The target is a (S)-ureidoglycine aminohydrolase cupin domain-containing protein from Pseudomonadota: MLPALLNQTAPELQPWGTPEDIGAETLEGPIAVAGLLVLGTPETAISAGYYSATRGRYRVVYPFHEHATVLEGRVTITATATGRSVTYGPGDSWVITRGEELIWSIETDIVRKFYFATTGDL

The starting binder is a nanobody, numbered sequentially rather than by an antibody scheme: DVQLQASGGGSVQAGGSLRLSCVASQNISSFLSIGWYRQVPGSQRERVALIMGKSPNYAGSVEGRFTISRDNAKNSIYLQMNNLKPEDSAVYYCRAPVKRPYWGQGTQVTVSS

In silico complex, binder last:
């Protein structure tokens, strides 16, 4: 069991660089991203962990299917195909599928999520 | 700290090929991502190619001409650059995510028309 509790001390996240370093594109920055895998490795089909990003905007085409819950901060995610935009705060969750093109607008100094992801077929 | 050493640059005529190499001081399979960036003097560094997990990602300007590959046993990544154009001339850097921006030495690629 790997719990992620709201309002609990977060684990130390490792630097993951900038959005470009994880296959995304910074639109308004600078943005620092960080994370910690608690299940799997960068090469496994299934992974879970923590991710954070600092204030700014970036574009990403999702490389995996993901369920995630926001633990801290606020992010607005816009689907470029439809223009649909949703703002997520602590306790809110999403499902994003591989290949979706999204814009992340980080509205607070940092946003942090707990996620589960797979590159497998649905 | 991770140290990354890029090599394999040089001068070629347009249409030619080069293969860049990058050796890491640590096990590269533990990095979320690793890849190649380039910079022309007076411009920002741009991402050229990236491996995240098993999936390569390329800048549109090089897709179909460049191929990134990884050899975990040698802690190395490579960039095979085919059909080179004068606009590919730049200093090429390899990079893995770090807490602070750190760019090791790059390797110069010069493509003459």
């Amino acid at each position: 069991m790997l719990p992620a509790l709201l309002n609990q001390t977060a684990p130390e996240l490792q630097p993951w660089g900038t959005p470009e370093d994880i296959g995304a594109e910074t639109l308004e920055g600078p943005i620092a991203v960080a994370g910690l895998l608690v299940l799997g490795t960068p090469e496994t089909a299934i992974s879970a962990g923590y991710y954070s990003a600092t204030r700014g905007r970036y574009r990403v085409v999702y490389p995996f299917h993901e369920h995630a819950t926001v633990l801290e901060g606020r992010v607005t995610i816009t689907a470029t195909a439809t223009g649909r935009s949703v703002t997520y705060g602590p306790g809110d969750s999403w499902v994003i599928t591989r290949g979706e093109e999204l814009i992340w607008s980080i509205e607070t100094d940092i946003v942090r999520k707990f996620y589960f992801a797979t590159t497998g077929d649905l | 700290d991770v140290q990354l050493q890029a090599s394999g640059g040089g001068s070629v005529q347009a249409g030619g090929s080069l293969r860049l190499s990058c050796v890491a001081s640590q096990n590269i399979s533990s990095f979320l991502s690793i890849g190649w960036y380039r910079q022309v003097p007076g411009s920002q560094r741009e991402r050229v190619a990236l491996i995240m997990g098993k999936s390569p990602n390329y800048a549109g300007s090089v897709e179909g001409r460049f191929t990134i590959s990884r050899d975990n046993a040698k802690n190395s990544i490579y960039l095979q650059m085919n059909n080179l154009k004068p606009e590919d001339s730049a200093v090429y850097y390899c990079r893995a995510p770090v807490k602070r921006p750190y760019w090791g030495q790059g390797t110069q690629v010069t493509v003459s028309s």

The site centres on a short target helix bearing Asp21 and Ile22. Binder Ser33, Tyr37 and Arg95 make polar contacts with the aspartate, while Leu32, Leu50 and Met52 surround the isoleucine. Nearby, target Trp16 offers an aromatic surface, and target Glu43 pairs with binder Arg70 and Asn72.

All structures and outcomes here come from computer prediction, not measurement. Each design modifies the working design, the best so far, which is initially the starting nanobody.

## Design 1: M52V, N57Q

In the binder's CDR2, Met52 rests against target Ile22 and Pro63, and Asn57 grazes target Gly23. With M52V and N57Q, predicted affinity falls. No reliable binding pose emerges. Valine may lack methionine's reach, but either change could be responsible, and neither is kept.

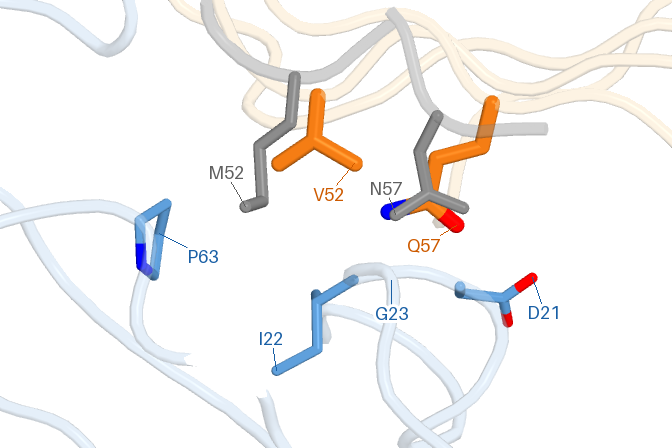
M52V and N57Q near target Ile22, Gly23 and Pro63, with old side chains gray, new ones orange and target residues blue. Only one of the repeated predictions is pictured each time, with dashes for its possible hydrogen bonds; some don't hold up in repeat predictions, and the text doesn't count them.

## Design 2: L32I

L32I reshapes a CDR1 side chain lying against target Trp16 and Ile22. The modelled interaction gets stronger, and the change is kept. Ile32 still meets Trp16 but trades Ile22 for target Pro42. Branching nearer the backbone probably suits this nonpolar patch better.

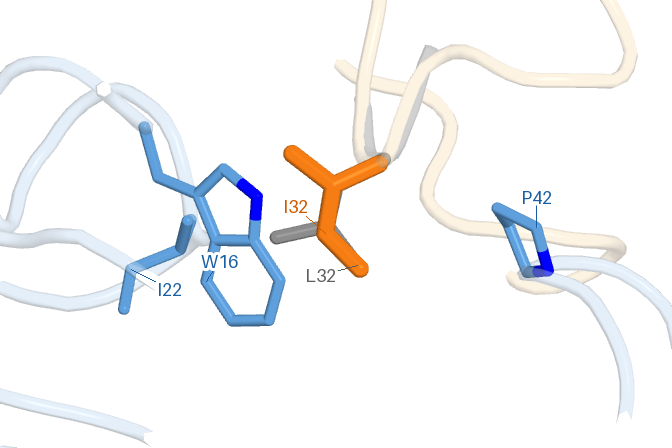
L32I beside target Trp16, Ile22 and Pro42.

## Design 3: L50I, G53N

L50I alters a leucine touching target Asp21 and Ile22, while G53N replaces a glycine skimming target Pro42 and Glu43. Predicted affinity is essentially unchanged, so the working design stands. Ile50 retains only Ile22, and Asn53 makes glancing contacts. Both changes may be tolerated, or their effects may cancel.

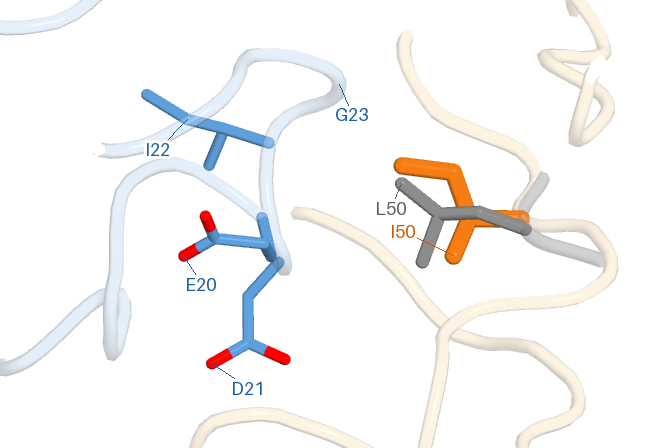
L50I beside target Asp21 and Ile22.

## Design 4: M52Y, N57T

M52Y puts a ring where methionine meets target Ile22 and Pro63, and N57T alters the residue brushing target Gly23. Predicted affinity is lower, and the pair is dropped. Tyr52 touches only Ile22, and Thr57 has no lasting contact. Binder Arg47 gains a salt bridge to target Asp21 but leaves Gly23 and Ala24, possibly a poor exchange.

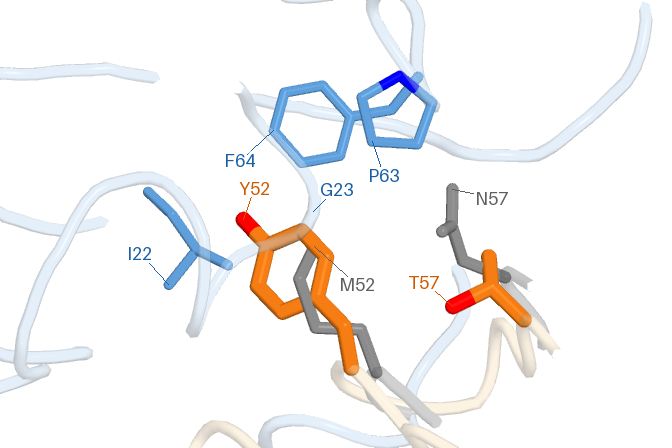
M52Y and N57T near target Ile22, Gly23 and Pro63.

## Design 5: G53L, P97I, R100G

Binder Gly53 lies at the edge of target Pro42 and Glu43. In CDR3, Pro97 presses on target Trp16 and Asp21, while Arg100 has no steady partner. With G53L, P97I and R100G, the modelled interaction gets weaker, and the set is discarded. Leu53 reaches target Pro42 and Phe64, and Ile97 keeps proline's partners. Binder Leu50 loses target Ile22, however, which may offset the gains.

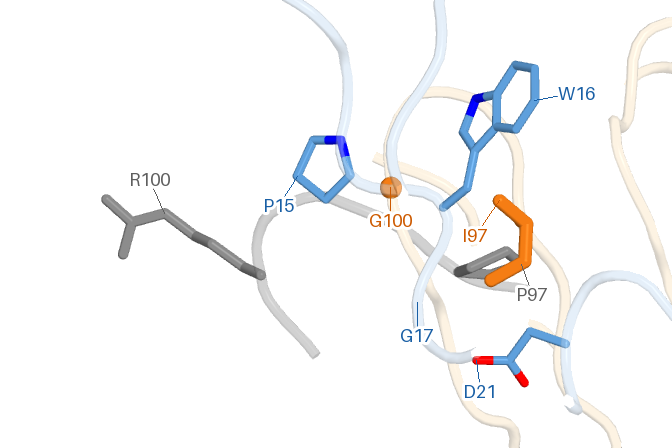
P97I and R100G near target Pro15, Trp16 and Asp21.

## Design 6: S29I, F31Y, L50E

S29I and F31Y alter CDR1 residues that graze target Pro42, and L50E replaces the leucine against target Asp21 and Ile22. Predicted affinity falls sharply, and none is kept. The pose becomes uncertain. Placing glutamate beside an aspartate is a plausible cause, though the CDR1 changes may contribute.

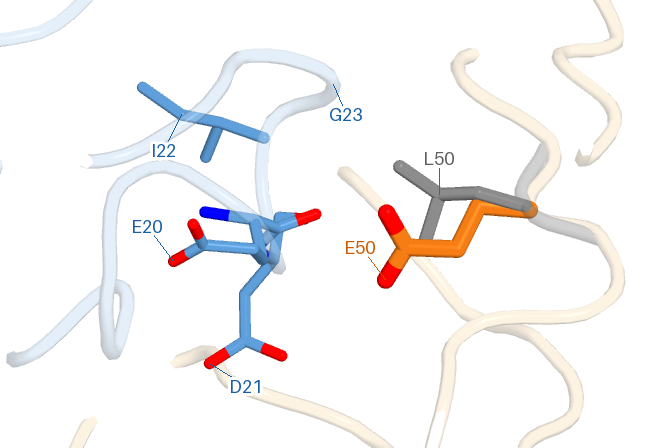
L50E laid onto the earlier design's pose, near target Glu20, Asp21 and Ile22.

## Design 7: S29D, S33N

S29D adds an acid where serine brushes target Pro42 and Glu43, and S33N replaces a serine hydrogen-bonded to the backbone of target Asp21. The modelled interaction gets much weaker, so both serines stay. The variant cannot be placed with confidence. Repulsion from Glu43 or crowding at the helix backbone could explain the loss.

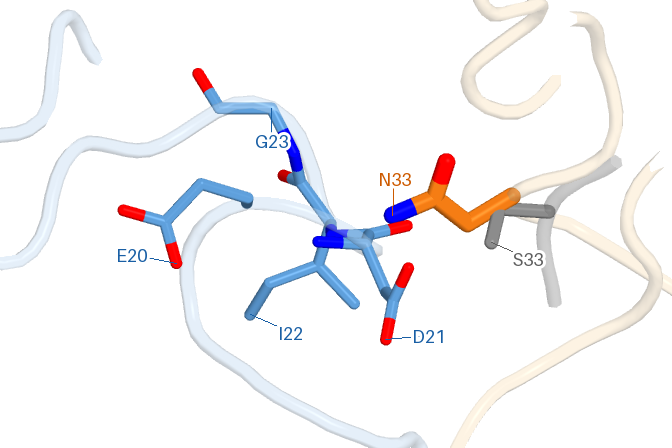
S33N laid onto the earlier design's pose, near target Asp21 and Ile22.

## Design 8: P97I, P101G

P97I and P101G remove two CDR3 prolines, the first touching target Trp16 and Asp21, the second lacking stable contact. Predicted affinity is lower, and the working design stands. Ile97 keeps the same partners, and binder Asn57 gains a hydrogen bond to target Gly23. The contacts do not explain the decline, which might reflect a looser loop.

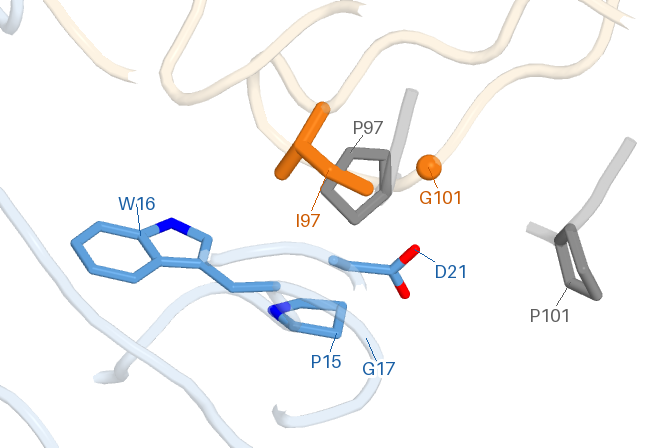
P97I and P101G with target Trp16 and Asp21.

## Design 9: M52F, P97M

Binder Met52 covers target Ile22 and Pro63, and Pro97 covers target Trp16 and Asp21. With M52F and P97M, predicted affinity falls, and both are set aside. Phe52 swaps Pro63 for Trp16, while Met97 loses Asp21. These side chains may fit less well despite remaining nonpolar.

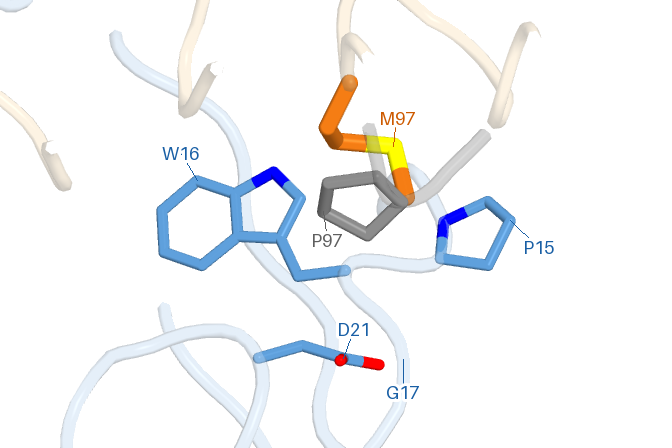
P97M beside target Trp16 and Asp21.

## Design 10: M52Y, G53L, R100G

M52Y replaces the methionine on target Ile22 and Pro63, G53L the glycine near target Pro42 and Glu43, and R100G an arginine with no regular partner. Predicted affinity rises, and all three enter the working design. Tyr52 contacts Ile22, while Leu53 lies against target Pro63 and Phe64. Leucine may cover nonpolar surface that tyrosine leaves open. Each change has appeared in a losing design, so the combination seems to matter.

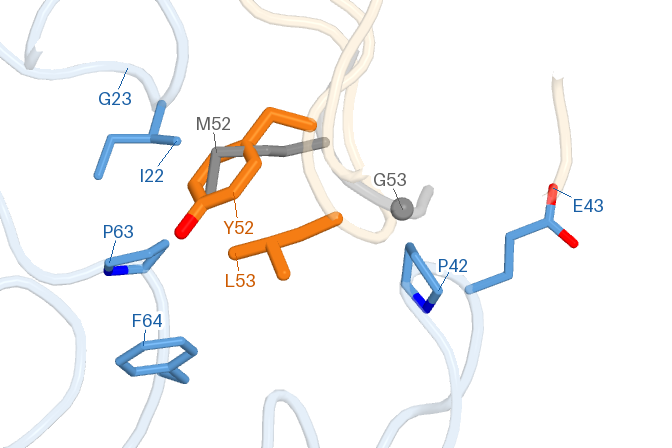
M52Y and G53L near target Ile22, Pro63 and Phe64.

## Design 11: Y52L, V98Y

Y52L removes the ring lying on target Ile22, and V98Y enlarges a residue skimming target Pro15. Predicted affinity is much lower, and neither is retained. Leu52 touches target Ile22 and Pro63, and Tyr98 still only grazes Pro15, so the contacts offer no clear explanation.

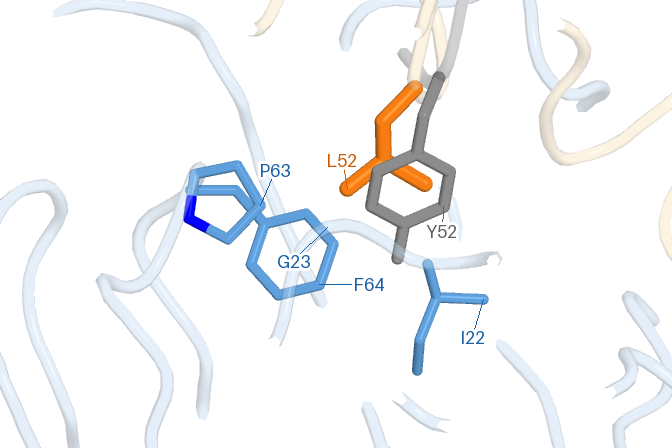
Y52L beside target Ile22 and Pro63.

## Design 12: I32H, P97Y

Binder Ile32 and Pro97 share target Trp16, also touching target Pro42 and Asp21 respectively. I32H and P97Y make both aromatic. The modelled interaction gets far weaker, and both are rejected. No dependable pose remains. Histidine may be too polar for this patch, or tyrosine too bulky.

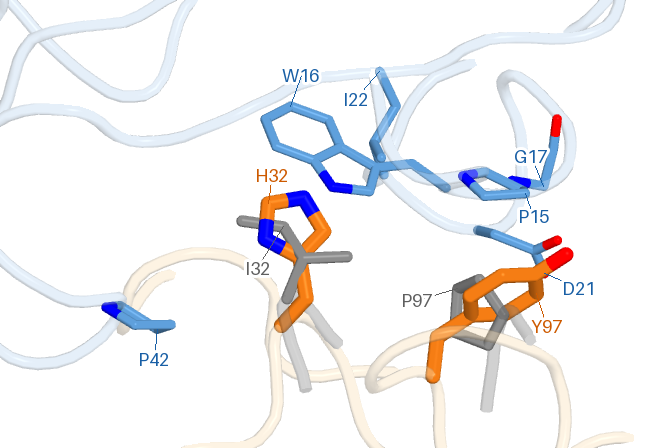
I32H and P97Y near target Trp16, Asp21 and Pro42.

## Design 13: S29T, P97T

S29T alters a serine brushing target Pro42, and P97T replaces the proline on target Trp16 and Asp21. Predicted affinity falls steeply, leaving the working design as it is. Thr29 meets target Glu43, while Thr97 keeps Trp16 but loses Asp21. A small polar residue may serve poorly at 97, although its effect is not isolated.

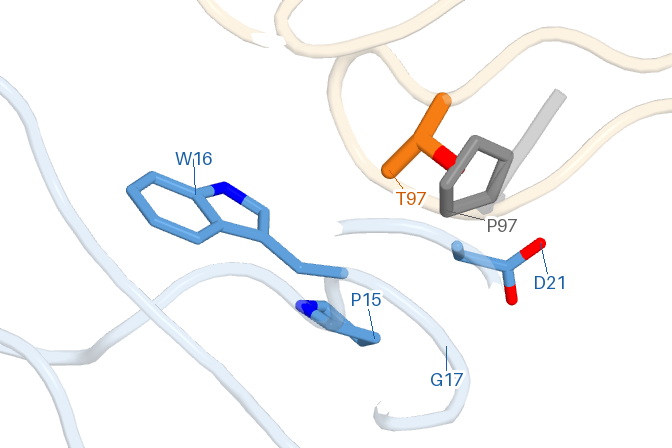
P97T beside target Trp16 and Asp21.

## Design 14: P97I, K99G

P97I again replaces the proline against target Trp16 and Asp21, now with K99G, which removes a lysine grazing target Pro15. Predicted affinity is higher, and both are carried forward. Ile97 holds the same partners, and binder Ile32 and Leu53 gain target Leu37 and Pro42 respectively, though binder Leu50 loses target Ile22. Glycine at 99 may help the loop accommodate isoleucine.

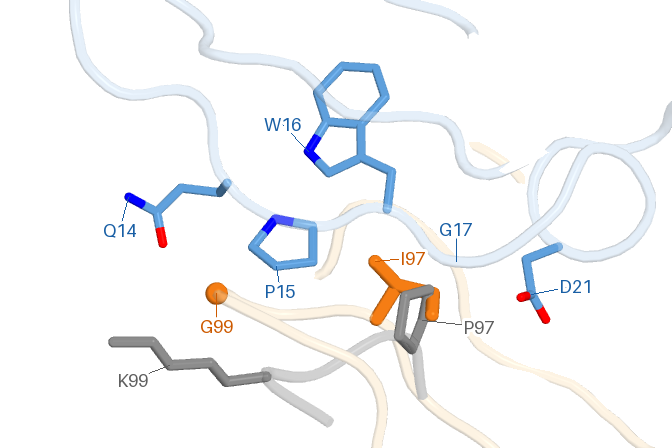
P97I and K99G near target Pro15, Trp16 and Asp21.

## Design 15: P56I, N57T

Binder Pro56 has no steady contact, while Asn57 now rests on target Gly23 and hydrogen-bonds to its backbone. With P56I and N57T, the modelled interaction gets stronger, and both are adopted. Ile56 finds no partner, and Thr57 loses the hydrogen bond. Binder Leu50 regains target Ile22, however, and binder Lys54 meets target Thr119, suggesting an indirect benefit through the shape of CDR2.

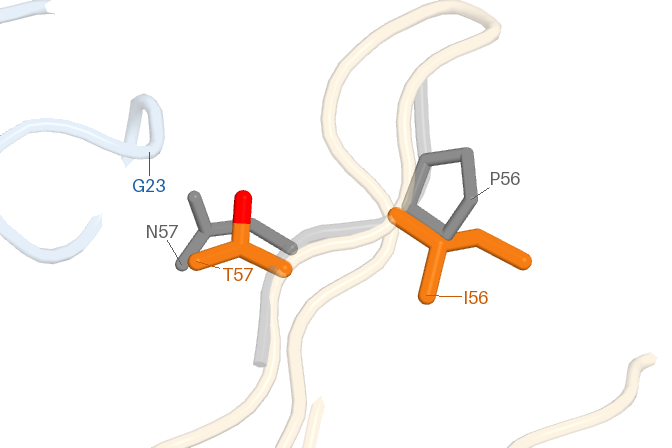
P56I and N57T with target Gly23.

## Design 16: L50S, Y52F, R95S

L50S shortens the leucine on target Asp21 and Ile22, Y52F trims the tyrosine on target Ile22 and Pro63, and R95S replaces the arginine salt-bridged to Asp21. Predicted affinity falls, and none is kept. Both serines make only faint contact, and Phe52 exchanges Pro63 for target Trp16. Lost packing and charge pairing at the helix are likely causes.

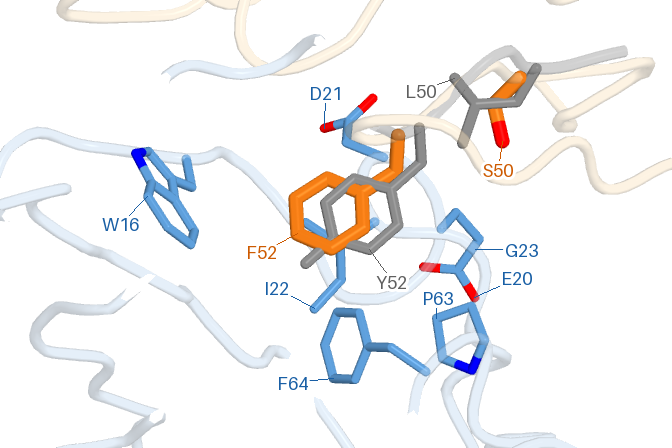
L50S and Y52F near target Trp16, Asp21, Ile22 and Pro63.

## Design 17: F31R, L50S

F31R replaces a phenylalanine skimming target Pro42, and L50S again shortens the leucine against target Asp21 and Ile22. The modelled interaction gets weaker, so the pair is dropped. Arg31 forms a salt bridge with target Glu43, but Ser50 scarcely reaches the helix. The new charge pair probably cannot make up for the lost packing.

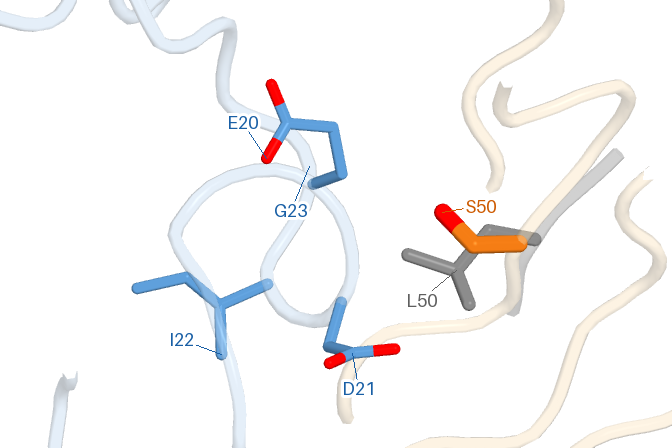
L50S beside target Asp21 and Ile22.

## What the predictions favor

The best design overall is Design 15: DVQLQASGGGSVQAGGSLRLSCVASQNISSFISIGWYRQVPGSQRERVALIYLKSITYAGSVEGRFTISRDNAKNSIYLQMNNLKPEDSAVYYCRAIVGGPYWGQGTQVTVSS

It carries L32I, M52Y, G53L, P56I, N57T, P97I, K99G and R100G. Its predicted affinity is far higher than the starting nanobody's, and its interface is modelled with confidence.

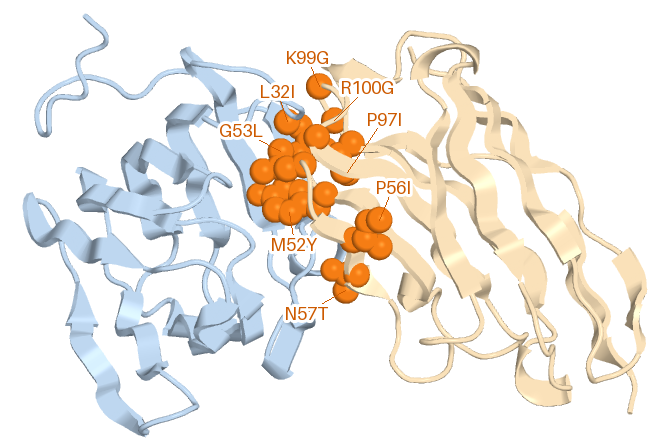
The final complex, with the target pale blue, the binder pale orange and side chains that differ from the start as orange spheres.

The predictions favor polar anchors flanked by closely fitted nonpolar side chains. Binder Ser33, Tyr37 and Arg95 hold target Asp21, binder Arg47 hydrogen-bonds to the backbone of target Glu20 and Ala24, and binder Arg70 and Asn72 engage target Glu43. Of these anchors, only Ser33 and Arg95 are varied, and neither alone.

Around them, the target is best matched by isoleucines at binder positions 32 and 97 against its Trp16, leucine at 50 and tyrosine at 52 against its Ile22, and leucine at 53 against its Pro42 and Phe64. The choices at 52, 53 and 97 appear to depend on their neighbours, so they are best carried over together with the accompanying loop changes.

The predictions discourage serine or glutamate at 50, histidine at 32, threonine, methionine or tyrosine at 97, valine, leucine or phenylalanine at 52, and replacing the anchors on target Asp21, although each warning rests on designs with several changes. Extra contacts alone do not guarantee higher predicted affinity.